The chemical problem on this target, a bacterial protein with an alcohol dehydrogenase-like N-terminal domain, was a mixed surface. Exposed hydrocarbon lay beside polar and charged groups, which are costly to bury without a partner. All structures and binding outcomes described here were computed, and none was measured in a laboratory.

Target sequence: MSMQHVELKSFGLPREVCKMVDGPKLGSPSADEVNLRIEAAPINPAEILIMEGKYASKPPLPARLGIEGVQTITALGDGVQGFAVGDRVMSMGRANWAQEIKVPASTLIKVSTEAD

Starting nanobody: DVQLVESGGGLVQPGGSLRLSCAASGRSISDYPMGWFRQAPGKEREFVVAISSSGITHDAVSLEGRFTISRDNAKNTVYLQINSLRPEDTAVYYCASYDRRLDFGRRELIIRTYWGQGTLVTVSS

Here is the predicted structure of the unmutated complex.
Amino acid sequence: MSMQHVELKSFGLPREVCKMVDGPKLGSPSADEVNLRIEAAPINPAEILIMEGKYASKPPLPARLGIEGVQTITALGDGVQGFAVGDRVMSMGRANWAQEIKVPASTLIKVSTEAD
Amino acid sequence: DVQLVESGGGLVQPGGSLRLSCAASGRSISDYPMGWFRQAPGKEREFVVAISSSGITHDAVSLEGRFTISRDNAKNTVYLQINSLRPEDTAVYYCASYDRRLDFGRRELIIRTYWGQGTLVTVSS
């Protein structure tokens, strides 16, 4: 089963420059990493600017999108402390427009489910 | 239906200040990113400033920080504070709201922008 994500292939109108693509499944996380399932990934206005090529720093293409997101932990690396599978978290990674992502645990912030 | 109505435009002198308002209906502005764009005569519409649903702001570097976005969630209204006005700032100012639908099961990504009708700001030369 593939892992779906959004990929920016060129700069221009958002509806024309992003595509849903299939990538490899995530493997188990490394000792300091976690795997996250994306629950919500709202659009950040900076992403519109990135898609249009109007952001001050253009990413190398093809690029991932999704600056903000709320996720659920699905796997923990052996060295991860302070989190559990099933925790709701926020990741400030730049790839949140995906079914799942793998990130360092150090980038996570726990969130309240009542906030959403 | 999402509806955005700008107000507060008018004639101002150089060096002055102006606050524009964007009253929204059909959605809560606290749940969606909001932004301001402008279009001067004979030019393409350009980005001014935006605020994410979480409150993070982004502004156009070329405008030198003279434009500040804020919101009042209780009034469902977004504001644009324009300071140190210049004749080059003469434009129709538009409020925008953004949405996307991302559905992995349907392999669907749709990005939508909702626009107001605009409010004219004229800076005397």
């Amino acid at each position: 089963m593939s892992m779906q994500h959004v990929e920016l292939k060129s700069f221009g109108l958002p509806r024309e420059v992003c595509k849903m693509v299939d990538g490899p499944k995530l493997g188990s996380p490394s000792a300091d990493e976690v795997n996250l399932r994306i629950e919500a990934a709202p659009i950040n206005p900076a992403e519109i600017l990135i898609m249009e090529g109007k952001y001050a720093s253009k990413p190398p293409l093809p690029a991932r999108l999704g600056i903000e997101g709320v996720q659920t932990i699905t796997a923990l690396g052996d060295g991860v402390q302070g989190f559990a599978v099933g925790d709701r978290v926020m990741s400030m990674g730049r790839a949140n427009w995906a079914q799942e992502i793998k990130v360092p645990a150090s980038t996570l912030i726990k969130v309240s489910t009542e906030a959403d | 239906d999402v509806q955005l109505v700008e107000s507060g435009g008018g004639l101002v002198q150089p060096g002055g200040s102006l606050r524009l308002s964007c009253a929204a209906s059909g959605r809560s502005i606290s749940d969606y990113p909001m932004g301001w764009f402008r279009q001067a005569p004979g030019k393409e519409r350009e980005f001014v400033v935006a605020i994410s649903s979480s409150g993070i702001t982004h502004d156009a570097v070329s405008l030198e920080g003279r434009f500040t976005i804020s919101r009042d969630n209780a009034k469902n209204t977004v504001y644009l504070q324009i300071n140190s006005l210049r004749p080059e700032d003469t434009a129709v100012y538009y409020c925008a709201s953004y949405d996307r639908r991302l559905d992995f099961g349907r392999r669907e990504l749709i990005i939508r922008t909702y626009w107001g009708q605009g409010t004219l700001v004229t800076v005397s030369s």

Numbering runs sequentially along each chain and follows no antibody scheme. Every substitution was made in the binder, on the best design so far, called the parent sequence.

The first trial changed Phe104 to Leu and Leu109 to Ala, both in CDR3, and predicted binding fell. Phe104 had lain against the target's Gln4, Met20, Ala98 and Gln99, and Leu109 against its Val6 and Cys18. The variant had no reliable pose, perhaps because the smaller side chains covered too little of this patch.

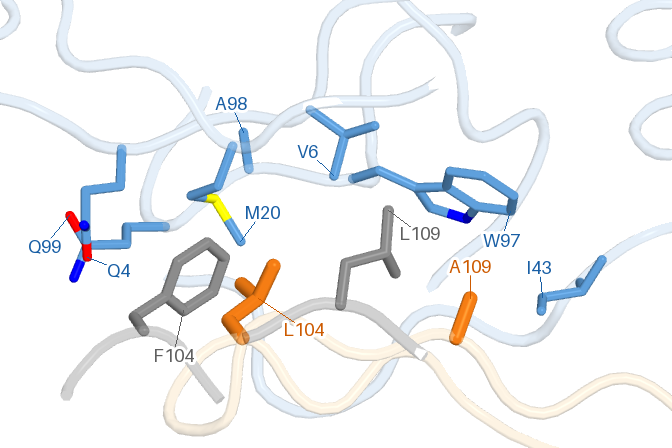
Phe104 to Leu and Leu109 to Ala near the target's Gln4, Val6 and Met20, with old side chains gray, new ones orange and target residues blue. Here and below, any dashes link polar atoms that lie close in one sampled model; the description keeps to bonds found in a majority of the models.

Tyr98 to Ile with Ile111 to Met, also in CDR3, was computed to be worse than the parent sequence. Tyr98 had touched the target's Ile48, and Ile111 its Pro14, Met51 and Trp97. Both replacements were hydrophobic, yet no dependable placement emerged, suggesting that nonpolar character alone was not enough.

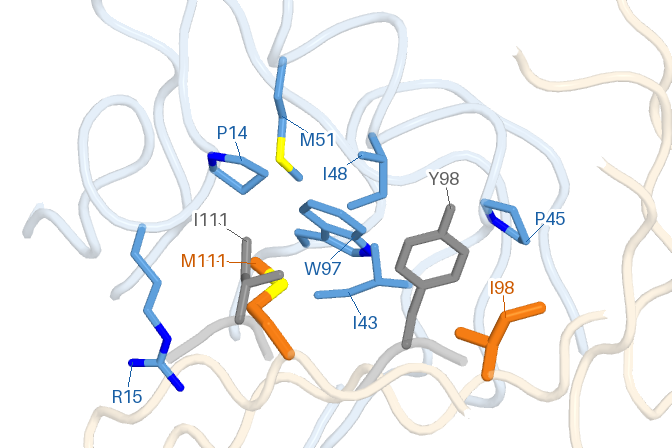
Tyr98 to Ile and Ile111 to Met near the target's Pro14, Ile48 and Trp97.

Tyr32 to Leu in CDR1, with Ser52 to Asp and Ser54 to Gly in CDR2, gave what was likely a poorer binder. Tyr32 had no stable contact, but both serines had hydrogen-bonded to the target's Glu68. Losing those hydroxyls may have mattered, although the variant's pose was too uncertain to tell.

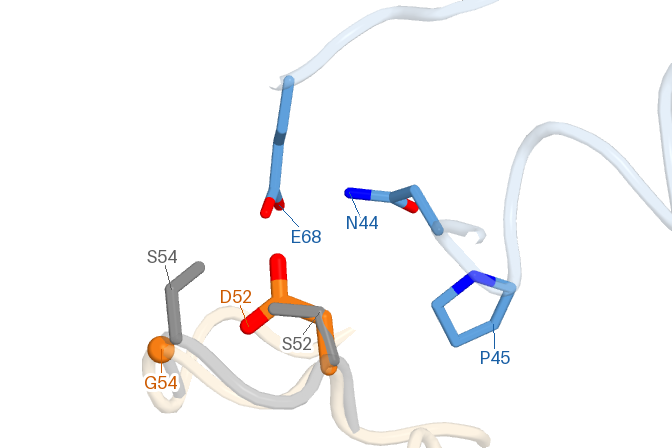
Ser52 to Asp and Ser54 to Gly, overlaid on the earlier pose, near the target's Asn44 and Glu68.

With Arg107 to Leu and Ile111 to Val in CDR3, the target was predicted to find the binder a looser partner. Arg107 had formed a hydrogen bond to the target's Gln4 and a salt bridge to its Asp22, neither of which a leucine side chain can make. Valine also trimmed the side chain facing target Pro14. No convincing complex was modelled.

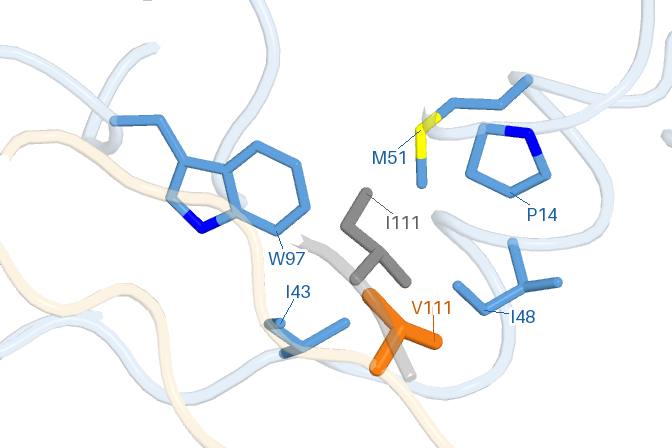
Ile111 to Val near the target's Pro14, Met51 and Trp97.

Carrying Tyr32 to Leu, Tyr98 to Leu and Arg100 to Leu, the binder appeared in prediction to outbind the parent sequence by a wide margin. Leu98 reached the target's Ile43 and Met51 as well as Ile48. Leu100 gave up the arginine's hydrogen bond to the backbone of target Ala41, but kept the contact with Trp97 and added Ile43. Position 32 still made no lasting contact.

Elsewhere, the binder's Phe37 met target Pro45, its Phe47 moved from Leu49 to Ala46, and its His58 hydrogen-bonded to Glu68, while its Ile111 left Met51. The leucines at 98 and 100 plausibly suited this nonpolar patch better than a phenol and a charged group had, though no substitution was isolated. All three were carried forward.

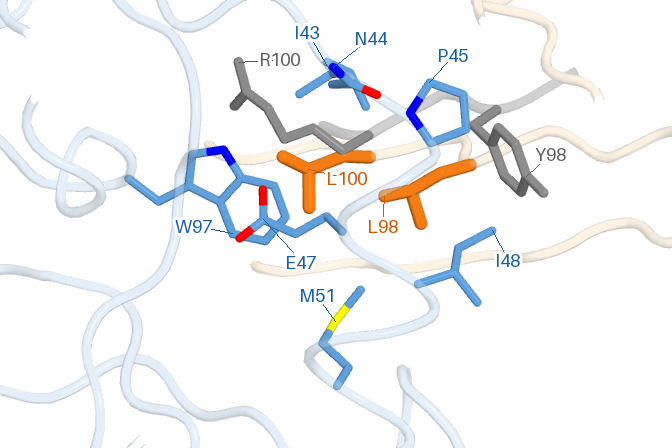
Tyr98 to Leu and Arg100 to Leu near the target's Ile43, Ile48, Met51 and Trp97.

Predicted affinity was severely compromised by Gly35 to Ile in CDR1 with Arg107 to Gln. Ile35 pressed on the target's Pro45 and Ile48, where glycine had only grazed Pro45, and the recently gained contacts of binder Phe37, Phe47 and His58 disappeared. The added bulk may have propped the surfaces apart. Neutral Gln107, meanwhile, lost the salt bridge to target Asp22 and only brushed Gln4 and Met20.

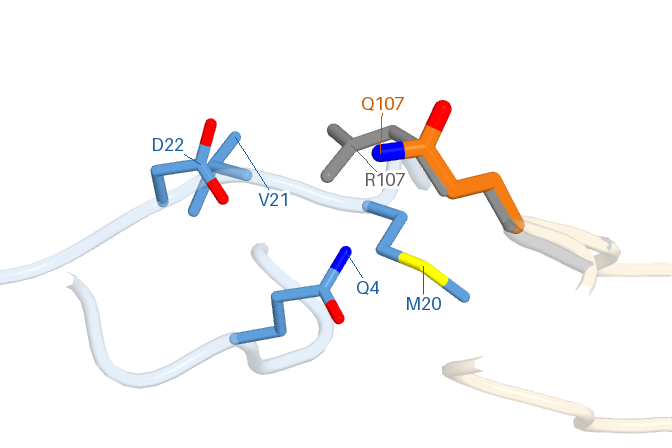
Arg107 to Gln near the target's Gln4, Met20 and Asp22.

With Ser52 to Asp and Ile111 to Val in place, predicted binding rose. Ser52 no longer had a steady contact in the parent sequence, whereas Asp52 lay against the target's Pro42 and Glu68. Val111 kept target Pro14 and exchanged Cys18 for Arg15. The added packing may have helped, but placing two carboxylates close together is normally unfavorable, so the contacts explained the gain only partly. Each substitution had appeared earlier in a poorer variant, with different companions and a different parent. Both were now kept.

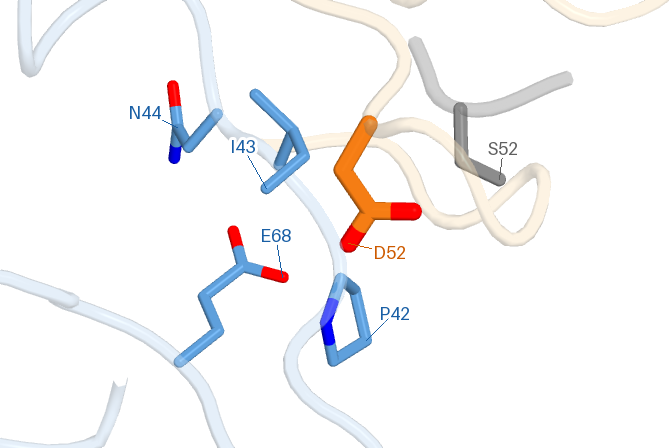
Ser52 to Asp near the target's Pro42 and Glu68.

Gly35 to Leu with Leu102 to Ile in CDR3 was computed to be far worse. Ile102 retained the contacts with the target's Val6 and Trp97. Leu35 met target Pro45 and Ile48, while the binder's framework residues Phe37 and Phe47 lost their hold on Pro45 and Ala46, again suggesting crowding. Binder Arg45 gained a salt bridge to target Glu52 but also approached the like-charged Lys54.

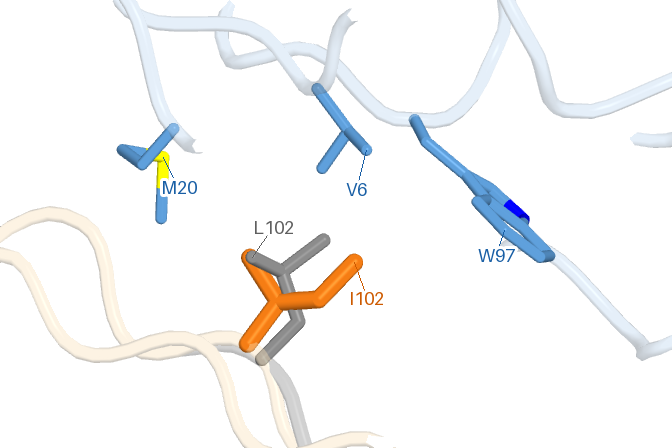
Leu102 to Ile near the target's Val6, Met20 and Trp97.

Asp52 to Ile with Leu109 to Val likely made a poorer binder. Val109 kept the target's Val6, Cys18 and Lys19 and added Met20. Ile52, however, only skimmed target Pro42, Glu68 and their neighbors, and binder Ser53 lost its hydrogen bonds to the backbone of target Ile43. Aspartate may therefore have helped by holding CDR2 in a suitable shape.

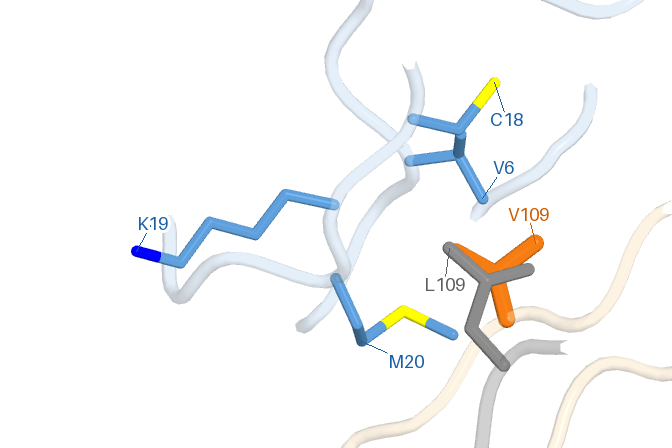
Leu109 to Val near the target's Val6, Cys18, Lys19 and Met20.

Given Ser53 to Asp, Phe104 to Ser and Leu109 to Glu, the binder was expected to be a much looser partner. The substitutions disturbed the residue bonded to target Ile43, removed the ring lying on Met20 and Ala98, and put a charge where leucine had covered Val6 and Cys18. Any of these could explain the lack of a credible pose.

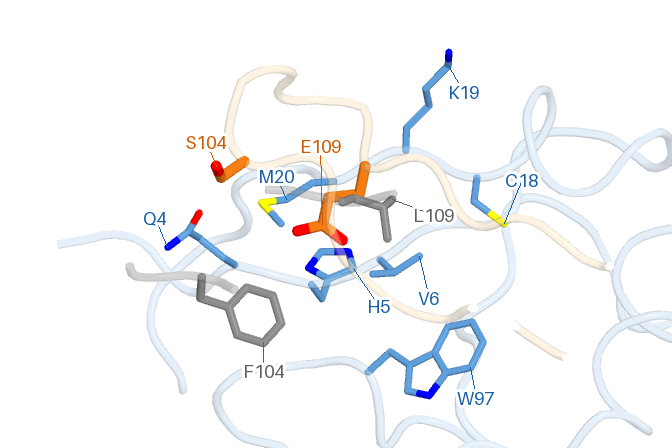
Phe104 to Ser and Leu109 to Glu, overlaid on the earlier pose, near the target's Gln4, Val6 and Met20.

With Leu100 to Phe and Leu109 to Asp, the modelled binder appeared to underperform the parent sequence. It also docked differently. Phe100 left the target's Ile43 and Trp97 for Asn44, Ala46, Ile67 and Met92, and Asp109 left the Val6 patch for a salt bridge with target Arg94. These new contacts evidently did not repay the loss of the original arrangement.

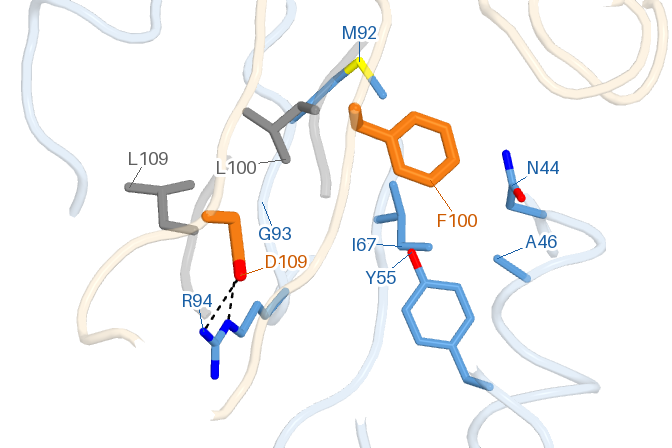
Leu100 to Phe and Leu109 to Asp near the target's Asn44, Met92 and Arg94, with the old binder overlaid on the new pose.

Predicted affinity was badly compromised by Leu100 to Lys with Phe104 to Met. The pose changed, and neither new residue held a contact. Lysine would have brought a charge against the target's Ile43 and Trp97, and flexible methionine may have been a poor stand-in for the flat ring beside its Gln4 and Met20.

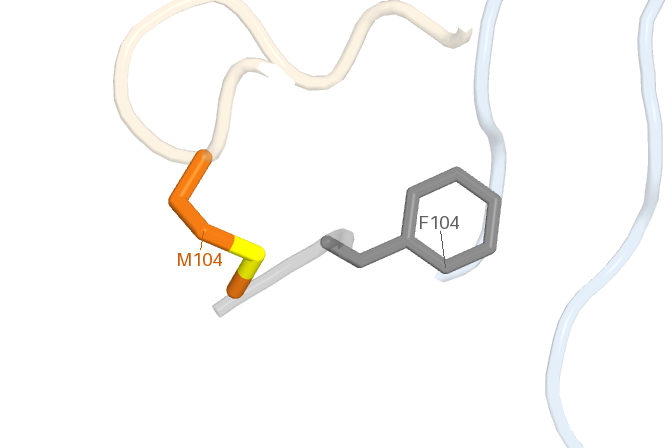
Phe104 to Met, with the old binder overlaid on the new pose and no target residue close enough to draw.

With Asp52 to Ser, Leu98 to Tyr and Leu100 to Tyr in place, predicted binding fell sharply. Positions 52 and 98 had returned to their starting residues, and no reliable pose remained. Two large phenols probably fitted poorly where the leucines had met target Ile43, although losing Asp52 may have contributed.

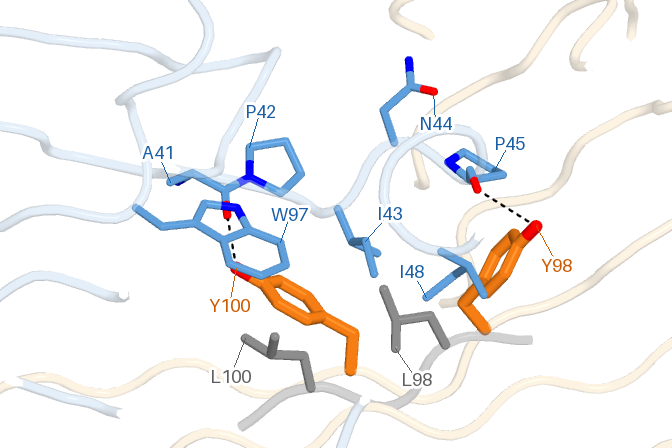
Leu98 to Tyr and Leu100 to Tyr near the target's Ile43, Ile48 and Trp97.

Arg107 to Thr, Leu109 to Pro and Thr113 to Ile, all in CDR3, came out far worse in the computation. Threonine could not replace the salt bridge to target Asp22, and proline may have bent the loop away from Val6 and Cys18. Thr113 had rested on target Pro14 and Ile48, but without a trustworthy pose the effect of isoleucine there was unclear.

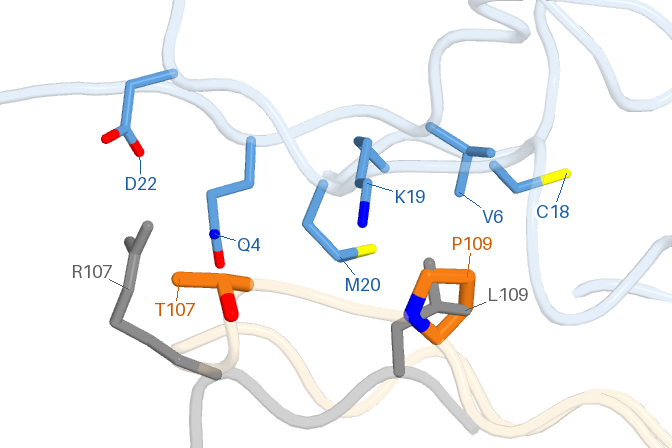
Arg107 to Thr and Leu109 to Pro near the target's Val6, Cys18 and Asp22.

Gly35 to Phe with Ser97 to Tyr in CDR3 was likely a much poorer binder. The small original residues had made only glancing contact with the target's Pro45 and Ile48, respectively. The variant could not be placed with confidence, which suggested that these positions had little room for aromatic rings.

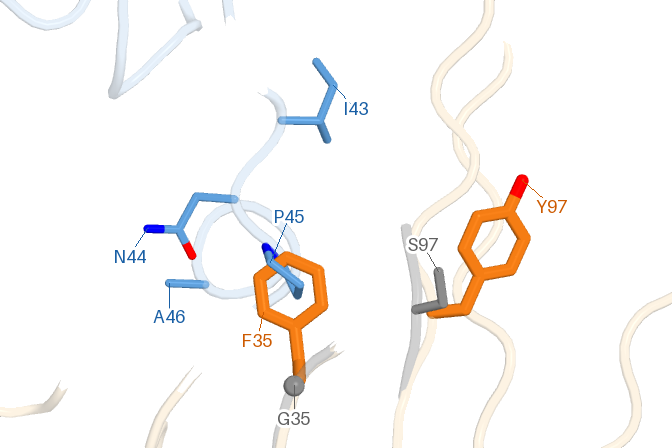
Gly35 to Phe and Ser97 to Tyr, overlaid on the earlier pose, near the target's Ile43 and Pro45.

With Asp52 to Asn and Leu98 to Ile, the target was predicted to find the binder a looser partner. Ile98, which branches nearer the backbone than leucine, kept target Ile48 and gained Pro45 but lost Ile43 and Met51. Asn52 scarcely reached target Pro42, and binder Ser53 again lost its hydrogen bonds to Ile43. Removing the like charge near target Glu68 thus brought no net benefit in this pairing.

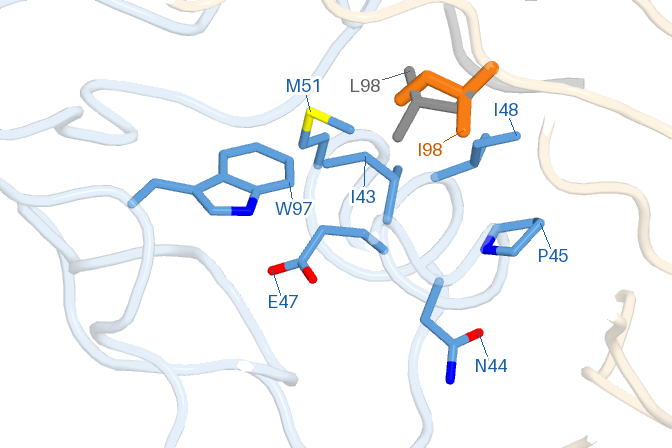
Leu98 to Ile near the target's Ile43, Pro45, Ile48 and Met51.

Carrying Leu100 to Tyr, Arg107 to Asn and Val111 to Ile, the binder appeared in prediction to fall far short of the parent sequence. No pose was dependable. Ile111 had been tolerated in an earlier parent, so suspicion fell more on the phenol facing target Ile43 and Trp97 and on the missing charge opposite Asp22.

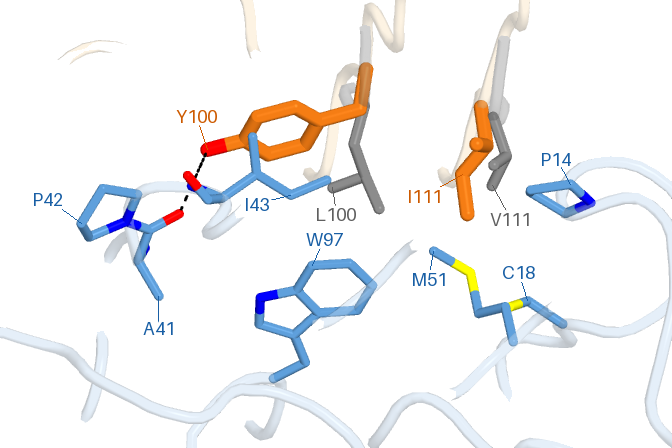
Leu100 to Tyr and Val111 to Ile near the target's Pro14, Ile43 and Trp97.

Predicted affinity was heavily compromised by Ser54 to Tyr with Leu102 to Asn. Tyr54 kept the target's Pro42 and added Ala40, while Asn102 made only faint contact with its Val6 and Trp97, which leucine had covered. A polar amide on that hydrophobic patch was the more obvious liability, though the tyrosine was not tested separately.

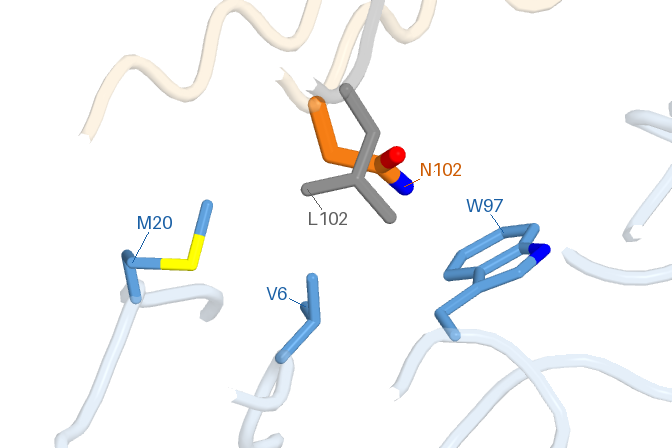
Leu102 to Asn near the target's Val6, Met20 and Trp97.

The best design overall came from the seventh trial and combined Tyr32 to Leu, Ser52 to Asp, Tyr98 to Leu, Arg100 to Leu and Ile111 to Val. It was predicted to bind far better than the starting nanobody, with a confidently modelled interface.

Final sequence: DVQLVESGGGLVQPGGSLRLSCAASGRSISDLPMGWFRQAPGKEREFVVAIDSSGITHDAVSLEGRFTISRDNAKNTVYLQINSLRPEDTAVYYCASLDLRLDFGRRELIVRTYWGQGTLVTVSS

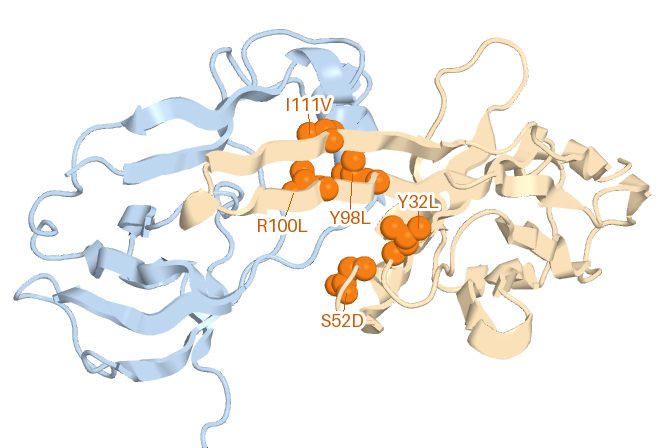
The whole final complex, with the target pale blue, the binder pale orange and side chains that differ from the start as orange spheres.

On this target, the predictions favored medium-sized aliphatic side chains in CDR3: Leu98 and Leu100 over the target's Ile43, Ile48, Met51 and Trp97, Leu102 and Leu109 around its Val6, and Val111 at its Pro14. They also favored keeping the binder's Phe104 ring beside target Gln4 and Met20, and its positive Arg107 opposite Asp22. In CDR2, the preferred arrangement had Asp52 beside target Pro42, Ser53 bonded to the backbone of Ile43, and His58 bonded to Glu68. A glycine at binder position 35 seemed to let Phe37 and Phe47 settle around target Pro45 and Ala46.

The predictions disfavored bulk at binder position 35, isoleucine or tyrosine at 98, rings or charges at 100, polar residues at 102 and 109, and loss of Phe104 or Arg107. Because every trial combined substitutions, these preferences remained inferences from recurring patterns.